# Nanobody design against the YlbF family regulator of Latilactobacillus fuchuensis

Target sequence: MTEEKMLALEPAIVAELDRLTTLIQANQTVQRFQAIEQTVKQHPEIAQLQTDIEAAQKEAVQAVHYNKPNAARVDNQVADQLNQQLADNPLVQEYRAALYEANATLEYMTTYLQSQIDGLDE

Starting nanobody, numbered sequentially rather than by an antibody scheme: QVQLQESGGGLVQAGGSLRLSCTASGRTFSIEAMGWFRQAPGKDREFVAAISWRDGSTDNAGSVKGRFTISRDNAKNTVYLQMNSLKPEDTAVYYCAAGGQPNLRSTLMVDYWGQGTQVTVSS

Computed backbone of the complex, before any changes:
Amino acid sequence: MTEEKMLALEPAIVAELDRLTTLIQANQTVQRFQAIEQTVKQHPEIAQLQTDIEAAQKEAVQAVHYNKPNAARVDNQVADQLNQQLADNPLVQEYRAALYEANATLEYMTTYLQSQIDGLDE
Amino acid sequence: QVQLQESGGGLVQAGGSLRLSCTASGRTFSIEAMGWFRQAPGKDREFVAAISWRDGSTDNAGSVKGRFTISRDNAKNTVYLQMNSLKPEDTAVYYCAAGGQPNLRSTLMVDYWGQGTQVTVSS
């Protein structure tokens, strides 16, 4: 391809190549998240922590309703400790990071597509 | 230590509307996002909508996009879910959710749950 033909490439074609590259990378990011999600589902201790957190929070609400502030405080402390155990779990940390990356990629793609739509409406 | 209180559930005809409210109390300065999940009988709890406390940006599940609108009242520490064009498939217990992260798309991102409010959409 001559340099003159290279210089004649339309900006719209370059933009579509960039869009396709972004979509390919987003698919790989989504596949990684899906793999981590499946791994998390195979760890029943994570599901048990979530169940225990919700149970402790329900107990705290009941304690407040029945005017038992000391019990409510203890139940909330239990829920906070269990939330910390969840946050400290290395697989949960990896899951949260992968989800953040996947959502950031999808937001980028959505913003890019919207900017292309706005440009067409002119 | 945060407590969430939902209200606004009930029975409504298909095509109707409901508005859910959720008020947060306690140490609410740690909340970065609030939102809603729902759970139909025999199904997993699924994300519905969320709003960032930092900048008010919203996130909606594809199944409710265009029909549900999440909003907030920072002075009241309250989020609202306006549900329009309701379908029988929207029948579920709706749970308020809050977390210290701006992304609430997964139950693993949620630190605090409400007790749930039933929404039933009849044919």

All structures and binding outcomes here are computational predictions, and none has been measured.

## Trial 1: p.Val110Leu

As a result of p.Val110Leu in CDR3, predicted affinity falls sharply. Binder Val110 only grazes target Asn83, yet the leucine variant cannot be placed reliably on the target. So slight a contact does not explain the loss. The starting design remains the parent.

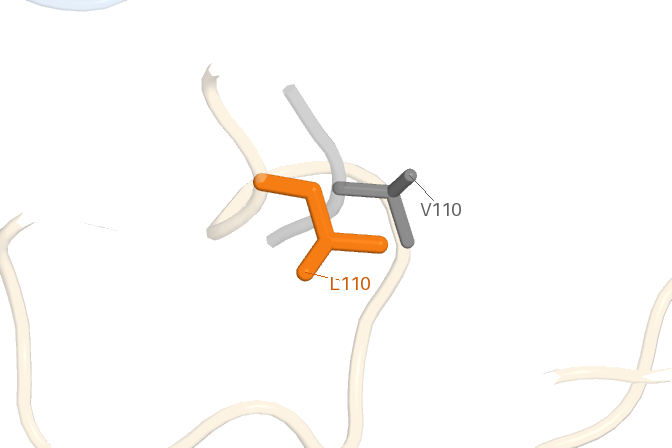
Close-up of p.Val110Leu, with the old side chain gray and the new one orange; target residues, blue in other close-ups, are too distant to appear. The close-ups each come from a single predicted structure, whose polar contacts are dashed; only those that persist from model to model count as bonds in the text.

## Trial 2: p.Gln101Asp

The modelled interaction of the p.Gln101Asp variant is far weaker than the parent's. Gln101, in CDR3, lightly touches target Arg96. Aspartate might seem a natural partner for that arginine, but no dependable binding arrangement emerges, and the mutation is dropped.

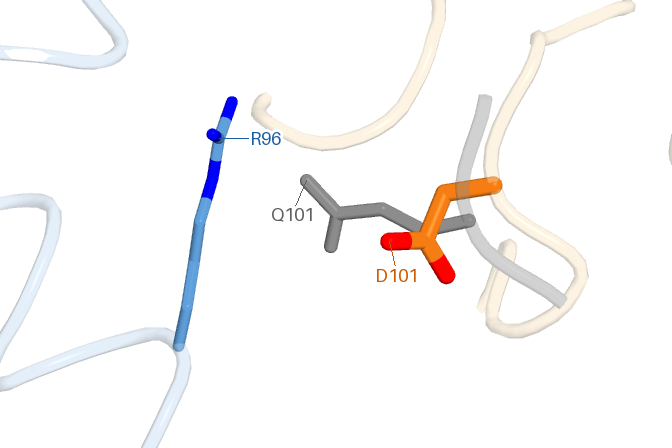
The p.Gln101Asp site beside target Arg96.

## Trial 3: p.Asn103Ser

With the parent as the baseline, p.Asn103Ser leaves predicted affinity about level. The binder's Asn103, in CDR3, skims target Leu99, Tyr100 and Asn103, while serine reaches only the last. Elsewhere, binder Gln101 settles against target Arg96 and binder Pro102 against target Tyr100, perhaps compensating. The parent is kept.

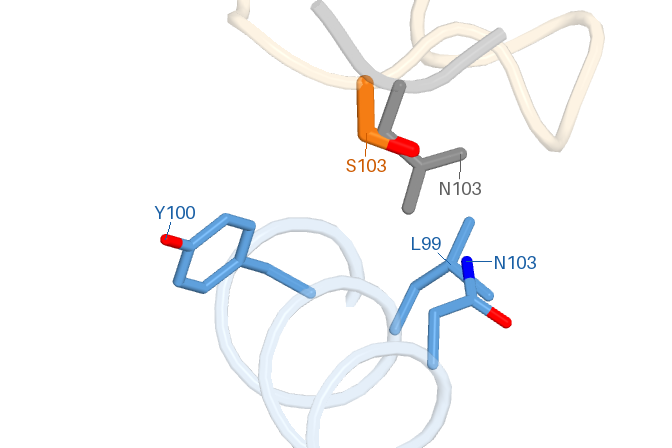
The p.Asn103Ser site with target Leu99, Tyr100 and Asn103.

## Trial 4: p.Leu108Met

With p.Leu108Met, the binder is expected to bind less tightly. Leu108, in CDR3, nestles against target Gln50, Leu86 and Tyr95, and its backbone hydrogen-bonds to target Arg96. Methionine keeps all but Leu86 and adds target Val40, Ile46 and Val92, while binder Asn103 gains packing against target Leu99. Leucine's branched shape may matter more than the reach of a flexible chain. Leucine stays.

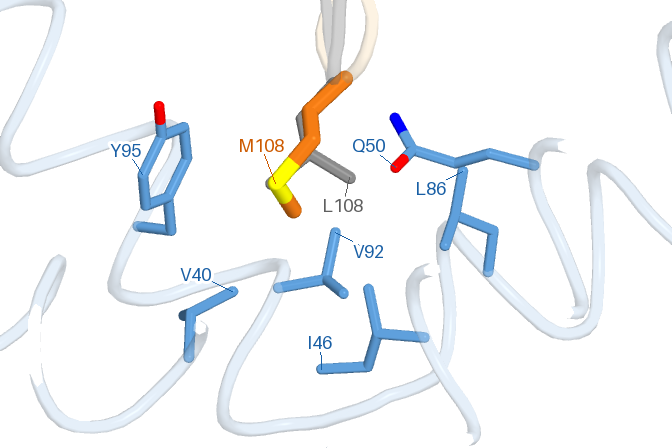
The p.Leu108Met site among target Val40, Ile46, Gln50, Leu86, Val92 and Tyr95.

## Trial 5: p.Thr107Asp

With p.Thr107Asp in place, the prediction is much poorer binding. Thr107, in CDR3, hydrogen-bonds to target Gln50, whereas the variant has no trustworthy placement. A charged group may be a costly substitute for a neutral hydroxyl so near the interface's hydrophobic contacts. Threonine is retained.

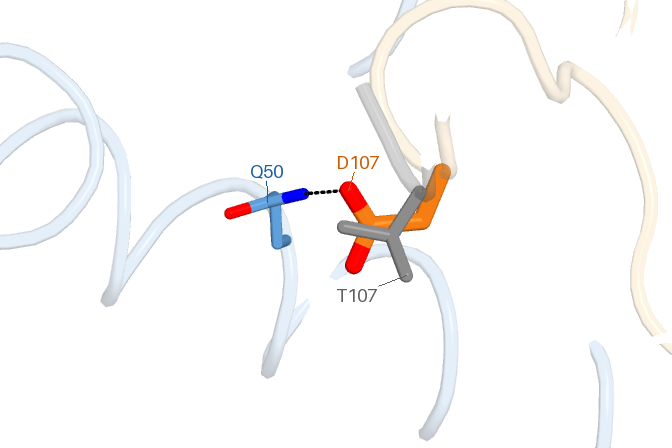
The p.Thr107Asp site beside target Gln50.

## Trial 6: p.Leu108Glu

As a result of p.Leu108Glu, computed affinity drops steeply. Leucine's fit against target Gln50, Leu86 and Tyr95 gives way to a complex too uncertain to interpret. Burying a carboxylate in these largely nonpolar surroundings would probably strip away its water with little in return. The parent is unchanged.

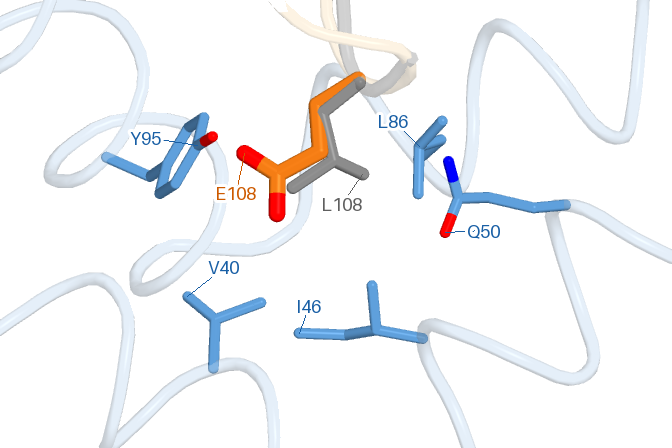
The p.Leu108Glu variant laid onto the parent's pose, with target Val40, Ile46, Gln50, Leu86 and Tyr95.

## Trial 7: p.Asn103Phe

The modelled interaction of the p.Asn103Phe variant gains strength over the parent's. Where asparagine only skims target Leu99, Tyr100 and Asn103, phenylalanine lies against them. A broad nonpolar ring plausibly covers this helical patch better than either asparagine or serine can. This variant becomes the parent.

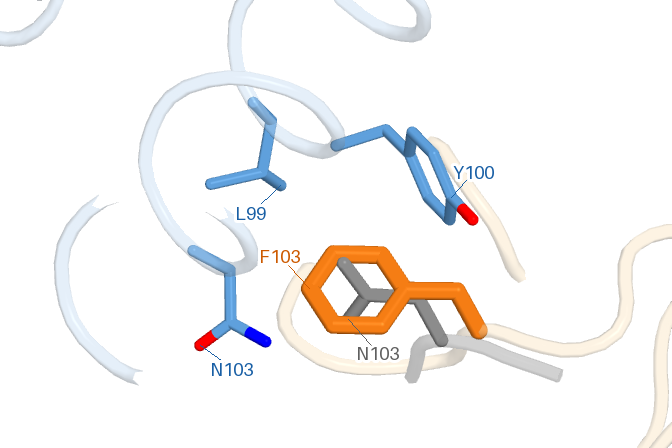
The p.Asn103Phe site with target Leu99, Tyr100 and Asn103.

## Trial 8: p.Leu108Met

Relative to the new parent, p.Leu108Met lowers predicted affinity. Methionine again trades target Leu86 for Val40, Ile46 and Val92 while preserving the backbone bond to target Arg96. The apparent preference for leucine therefore holds with either asparagine or phenylalanine at binder position 103. The mutation is discarded.

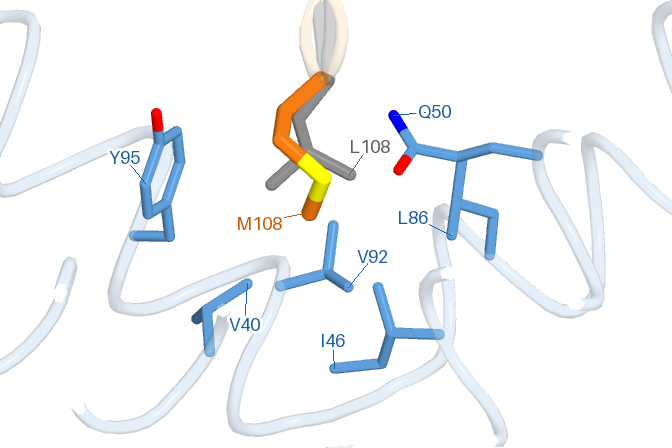
The p.Leu108Met site with target Val40, Ile46, Gln50, Leu86, Val92 and Tyr95.

## Trial 9: p.Asp111Arg

With p.Asp111Arg, the binder is expected to bind much as before. Asp111, in CDR3, hydrogen-bonds to target Gln57 and Asn83 through its backbone, which may be why reversing the charge is tolerated. Arginine keeps those bonds and leans on Asn83, and binder Leu108 reaches target Ile46, without evident benefit. Aspartate stays.

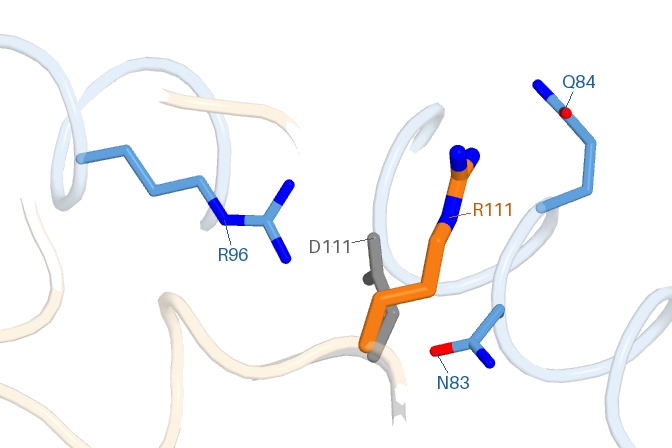
The p.Asp111Arg site with target Asn83, Gln84 and Arg96.

## Trial 10: p.Arg54Ser

With p.Arg54Ser in place, predicted binding is about the same. Neither arginine nor serine at this CDR2 position makes lasting contact with the target, so the change in size and charge probably has little to act on. It is not carried forward.

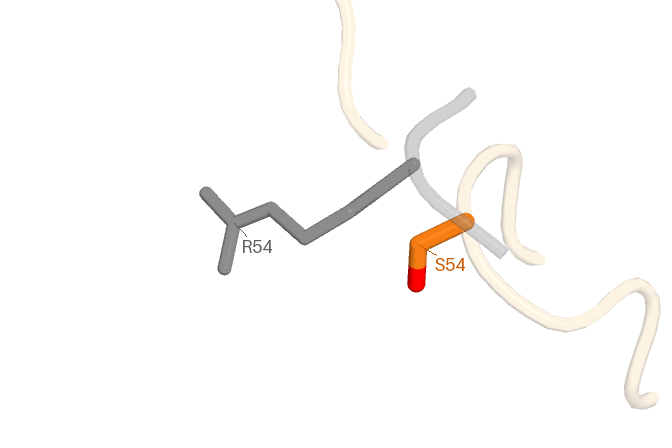
The p.Arg54Ser site, with no target residue near enough to draw.

## Trial 11: p.Gln101Arg

As a result of p.Gln101Arg, predicted affinity increases. Gln101 has no persistent target contact in this parent, whereas arginine rests against target Arg96 despite their shared positive charge. Arginines can stack their flat guanidinium groups, which might offset some repulsion.

The benefit could also be indirect: binder Gln1 exchanges packing against target Asn76 for a hydrogen bond to target Asp80, and binder Leu108 picks up target Ile46. The parent now carries p.Gln101Arg + p.Asn103Phe.

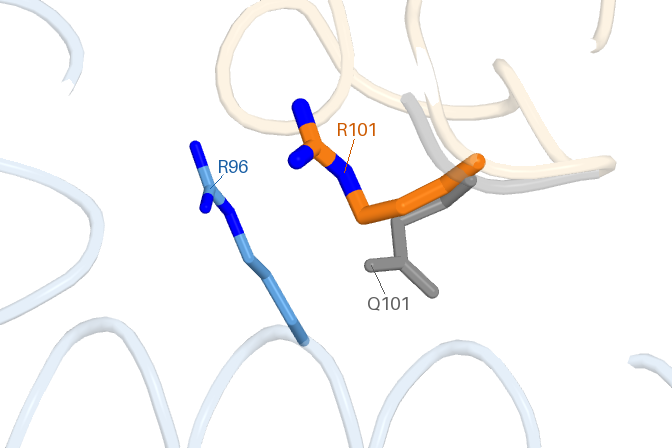
The p.Gln101Arg site beside target Arg96.

## Trial 12: p.Arg101Leu

The modelled interaction of the p.Arg101Leu variant loses a great deal of strength against the parent's. Leucine still lies against target Arg96 and removes the like-charge pairing, while binder Leu108 loses target Ile46. Simply touching Arg96 seems insufficient, though the contacts do not account for so large a drop. Arginine is retained.

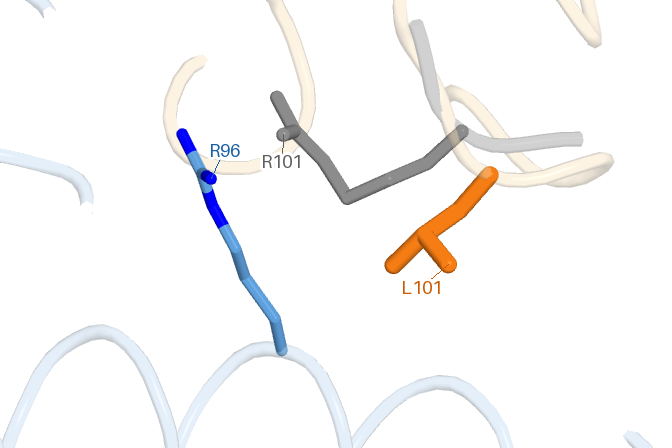
The p.Arg101Leu site beside target Arg96.

## Trial 13: p.Leu108Glu

Compared with the parent, p.Leu108Glu greatly lowers computed affinity. Leucine here sits against target Ile46, Gln50, Leu86 and Tyr95, and glutamate again yields no credible complex. Binder Arg101 and Phe103 apparently cannot make up for a charge in this pocket. The parent stands.

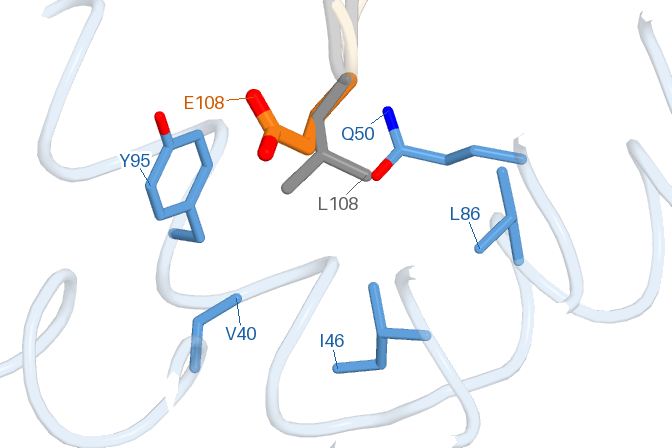
The p.Leu108Glu variant laid onto the parent's pose, among target Val40, Ile46, Gln50, Leu86 and Tyr95.

## Trial 14: p.Arg101Gly

With p.Arg101Gly, the binder is expected to hold the target less tightly. Removing the side chain ends steady contact with target Arg96. Binder Gln1 also loses its bond to target Asp80, and binder Leu108 its contact with target Ile46. Glycine nevertheless costs less than leucine, so packing alone cannot explain this position. Arginine stays.

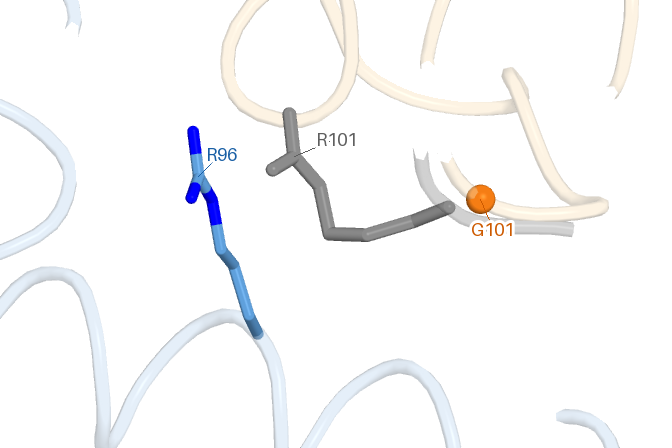
The p.Arg101Gly site with target Arg96.

## Trial 15: p.Asp111Leu

With p.Asp111Leu in place, predicted binding is far worse. The backbone bonds to target Gln57 and Asn83 survive, but packing is lost between binder Arg101 and target Arg96, and between binder Leu108 and target Ile46. Since arginine is tolerated here, the loop may need a polar side chain rather than a particular charge. The mutation is dropped.

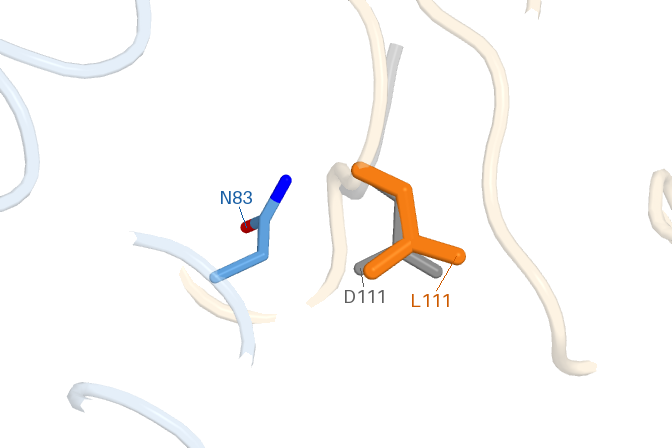
The p.Asp111Leu site beside target Asn83.

## Trial 16: p.Leu108Ser

As a result of p.Leu108Ser, computed affinity decreases sharply. Without leucine against target Ile46, Gln50, Leu86 and Tyr95, the binder finds no convincing position. Serine is uncharged but small and polar, suggesting that the pocket needs nonpolar bulk as well as neutrality. Leucine is kept.

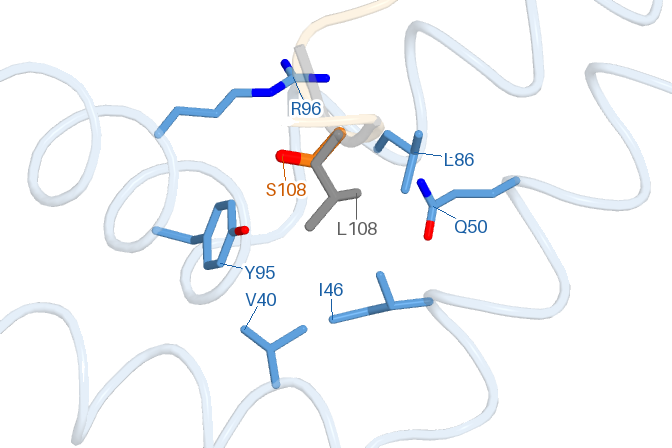
The p.Leu108Ser variant laid onto the parent's pose, with target Val40, Ile46, Gln50, Leu86, Tyr95 and Arg96.

## Trial 17: p.Leu104Val

The modelled interaction of the p.Leu104Val variant is stronger than the parent's. Leu104, in CDR3, has no lasting target contact, but valine settles onto target Leu99, Tyr100 and Asn103. Binder Phe103 gives up Leu99 and Tyr100, and binder Leu108 releases target Ile46. Meanwhile, binder Pro102 and Met109 close against target Tyr100, with Pro102 adding a backbone hydrogen bond.

The shorter, beta-branched residue seems to rearrange the loop around Tyr100. The mutation is carried forward.

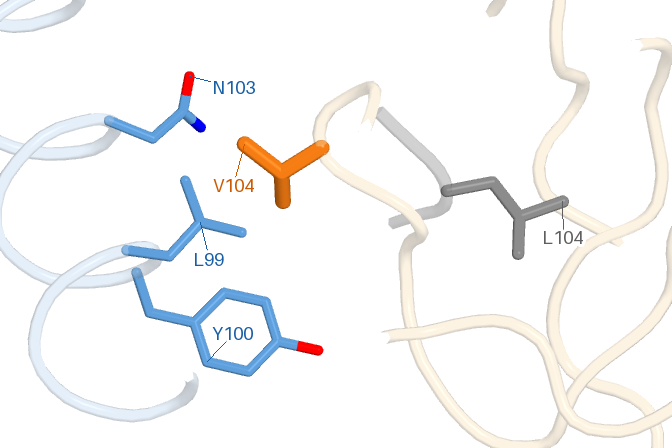
The p.Leu104Val site, with the old binder laid onto the new pose beside target Leu99, Tyr100 and Asn103.

## Final design

The best design, p.Gln101Arg + p.Asn103Phe + p.Leu104Val, has a confidently modelled interface and is predicted to bind far better than the starting nanobody.

Final sequence: QVQLQESGGGLVQAGGSLRLSCTASGRTFSIEAMGWFRQAPGKDREFVAAISWRDGSTDNAGSVKGRFTISRDNAKNTVYLQMNSLKPEDTAVYYCAAGGRPFVRSTLMVDYWGQGTQVTVSS

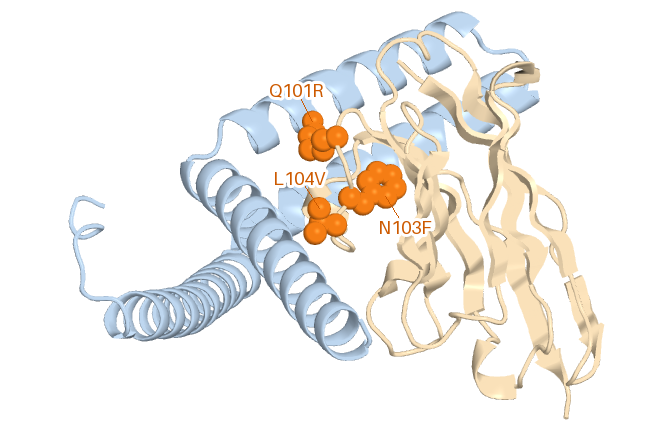
The whole final complex, with the target pale blue, the binder pale orange and the side chains that differ from the start as orange spheres.

## What the predictions favor

The predictions favor a binder that lays CDR3 across the target's helices. The clearest preference is for leucine at binder position 108, against target Gln50, Leu86 and Tyr95. Reaching target Ile46 is no reliable sign of progress, since one improvement gains that contact and another loses it.

Target Leu99 and Tyr100 favor nonpolar cover, supplied by binder Pro102, Val104 and Met109. Binder Phe103 helps before Val104 takes over that patch, but whether it is still needed is untested. Near target Arg96, arginine is the best residue tried at binder position 101, despite the like charge.

Among the binder's polar contacts, Thr107 is worth keeping for its bond to target Gln50, while position 111 bonds through its backbone and accepts aspartate or arginine. Other modelled contacts remain untested by mutation, including binder Ser106 with target Tyr95, the salt bridge from framework Arg45 to target Glu54, and framework Trp113 with target Glu54 and Gln57.

On the binder, the predictions argue against methionine and especially glutamate or serine at 108; aspartate at 107; aspartate, leucine or glycine at 101; and leucine at 110 or 111.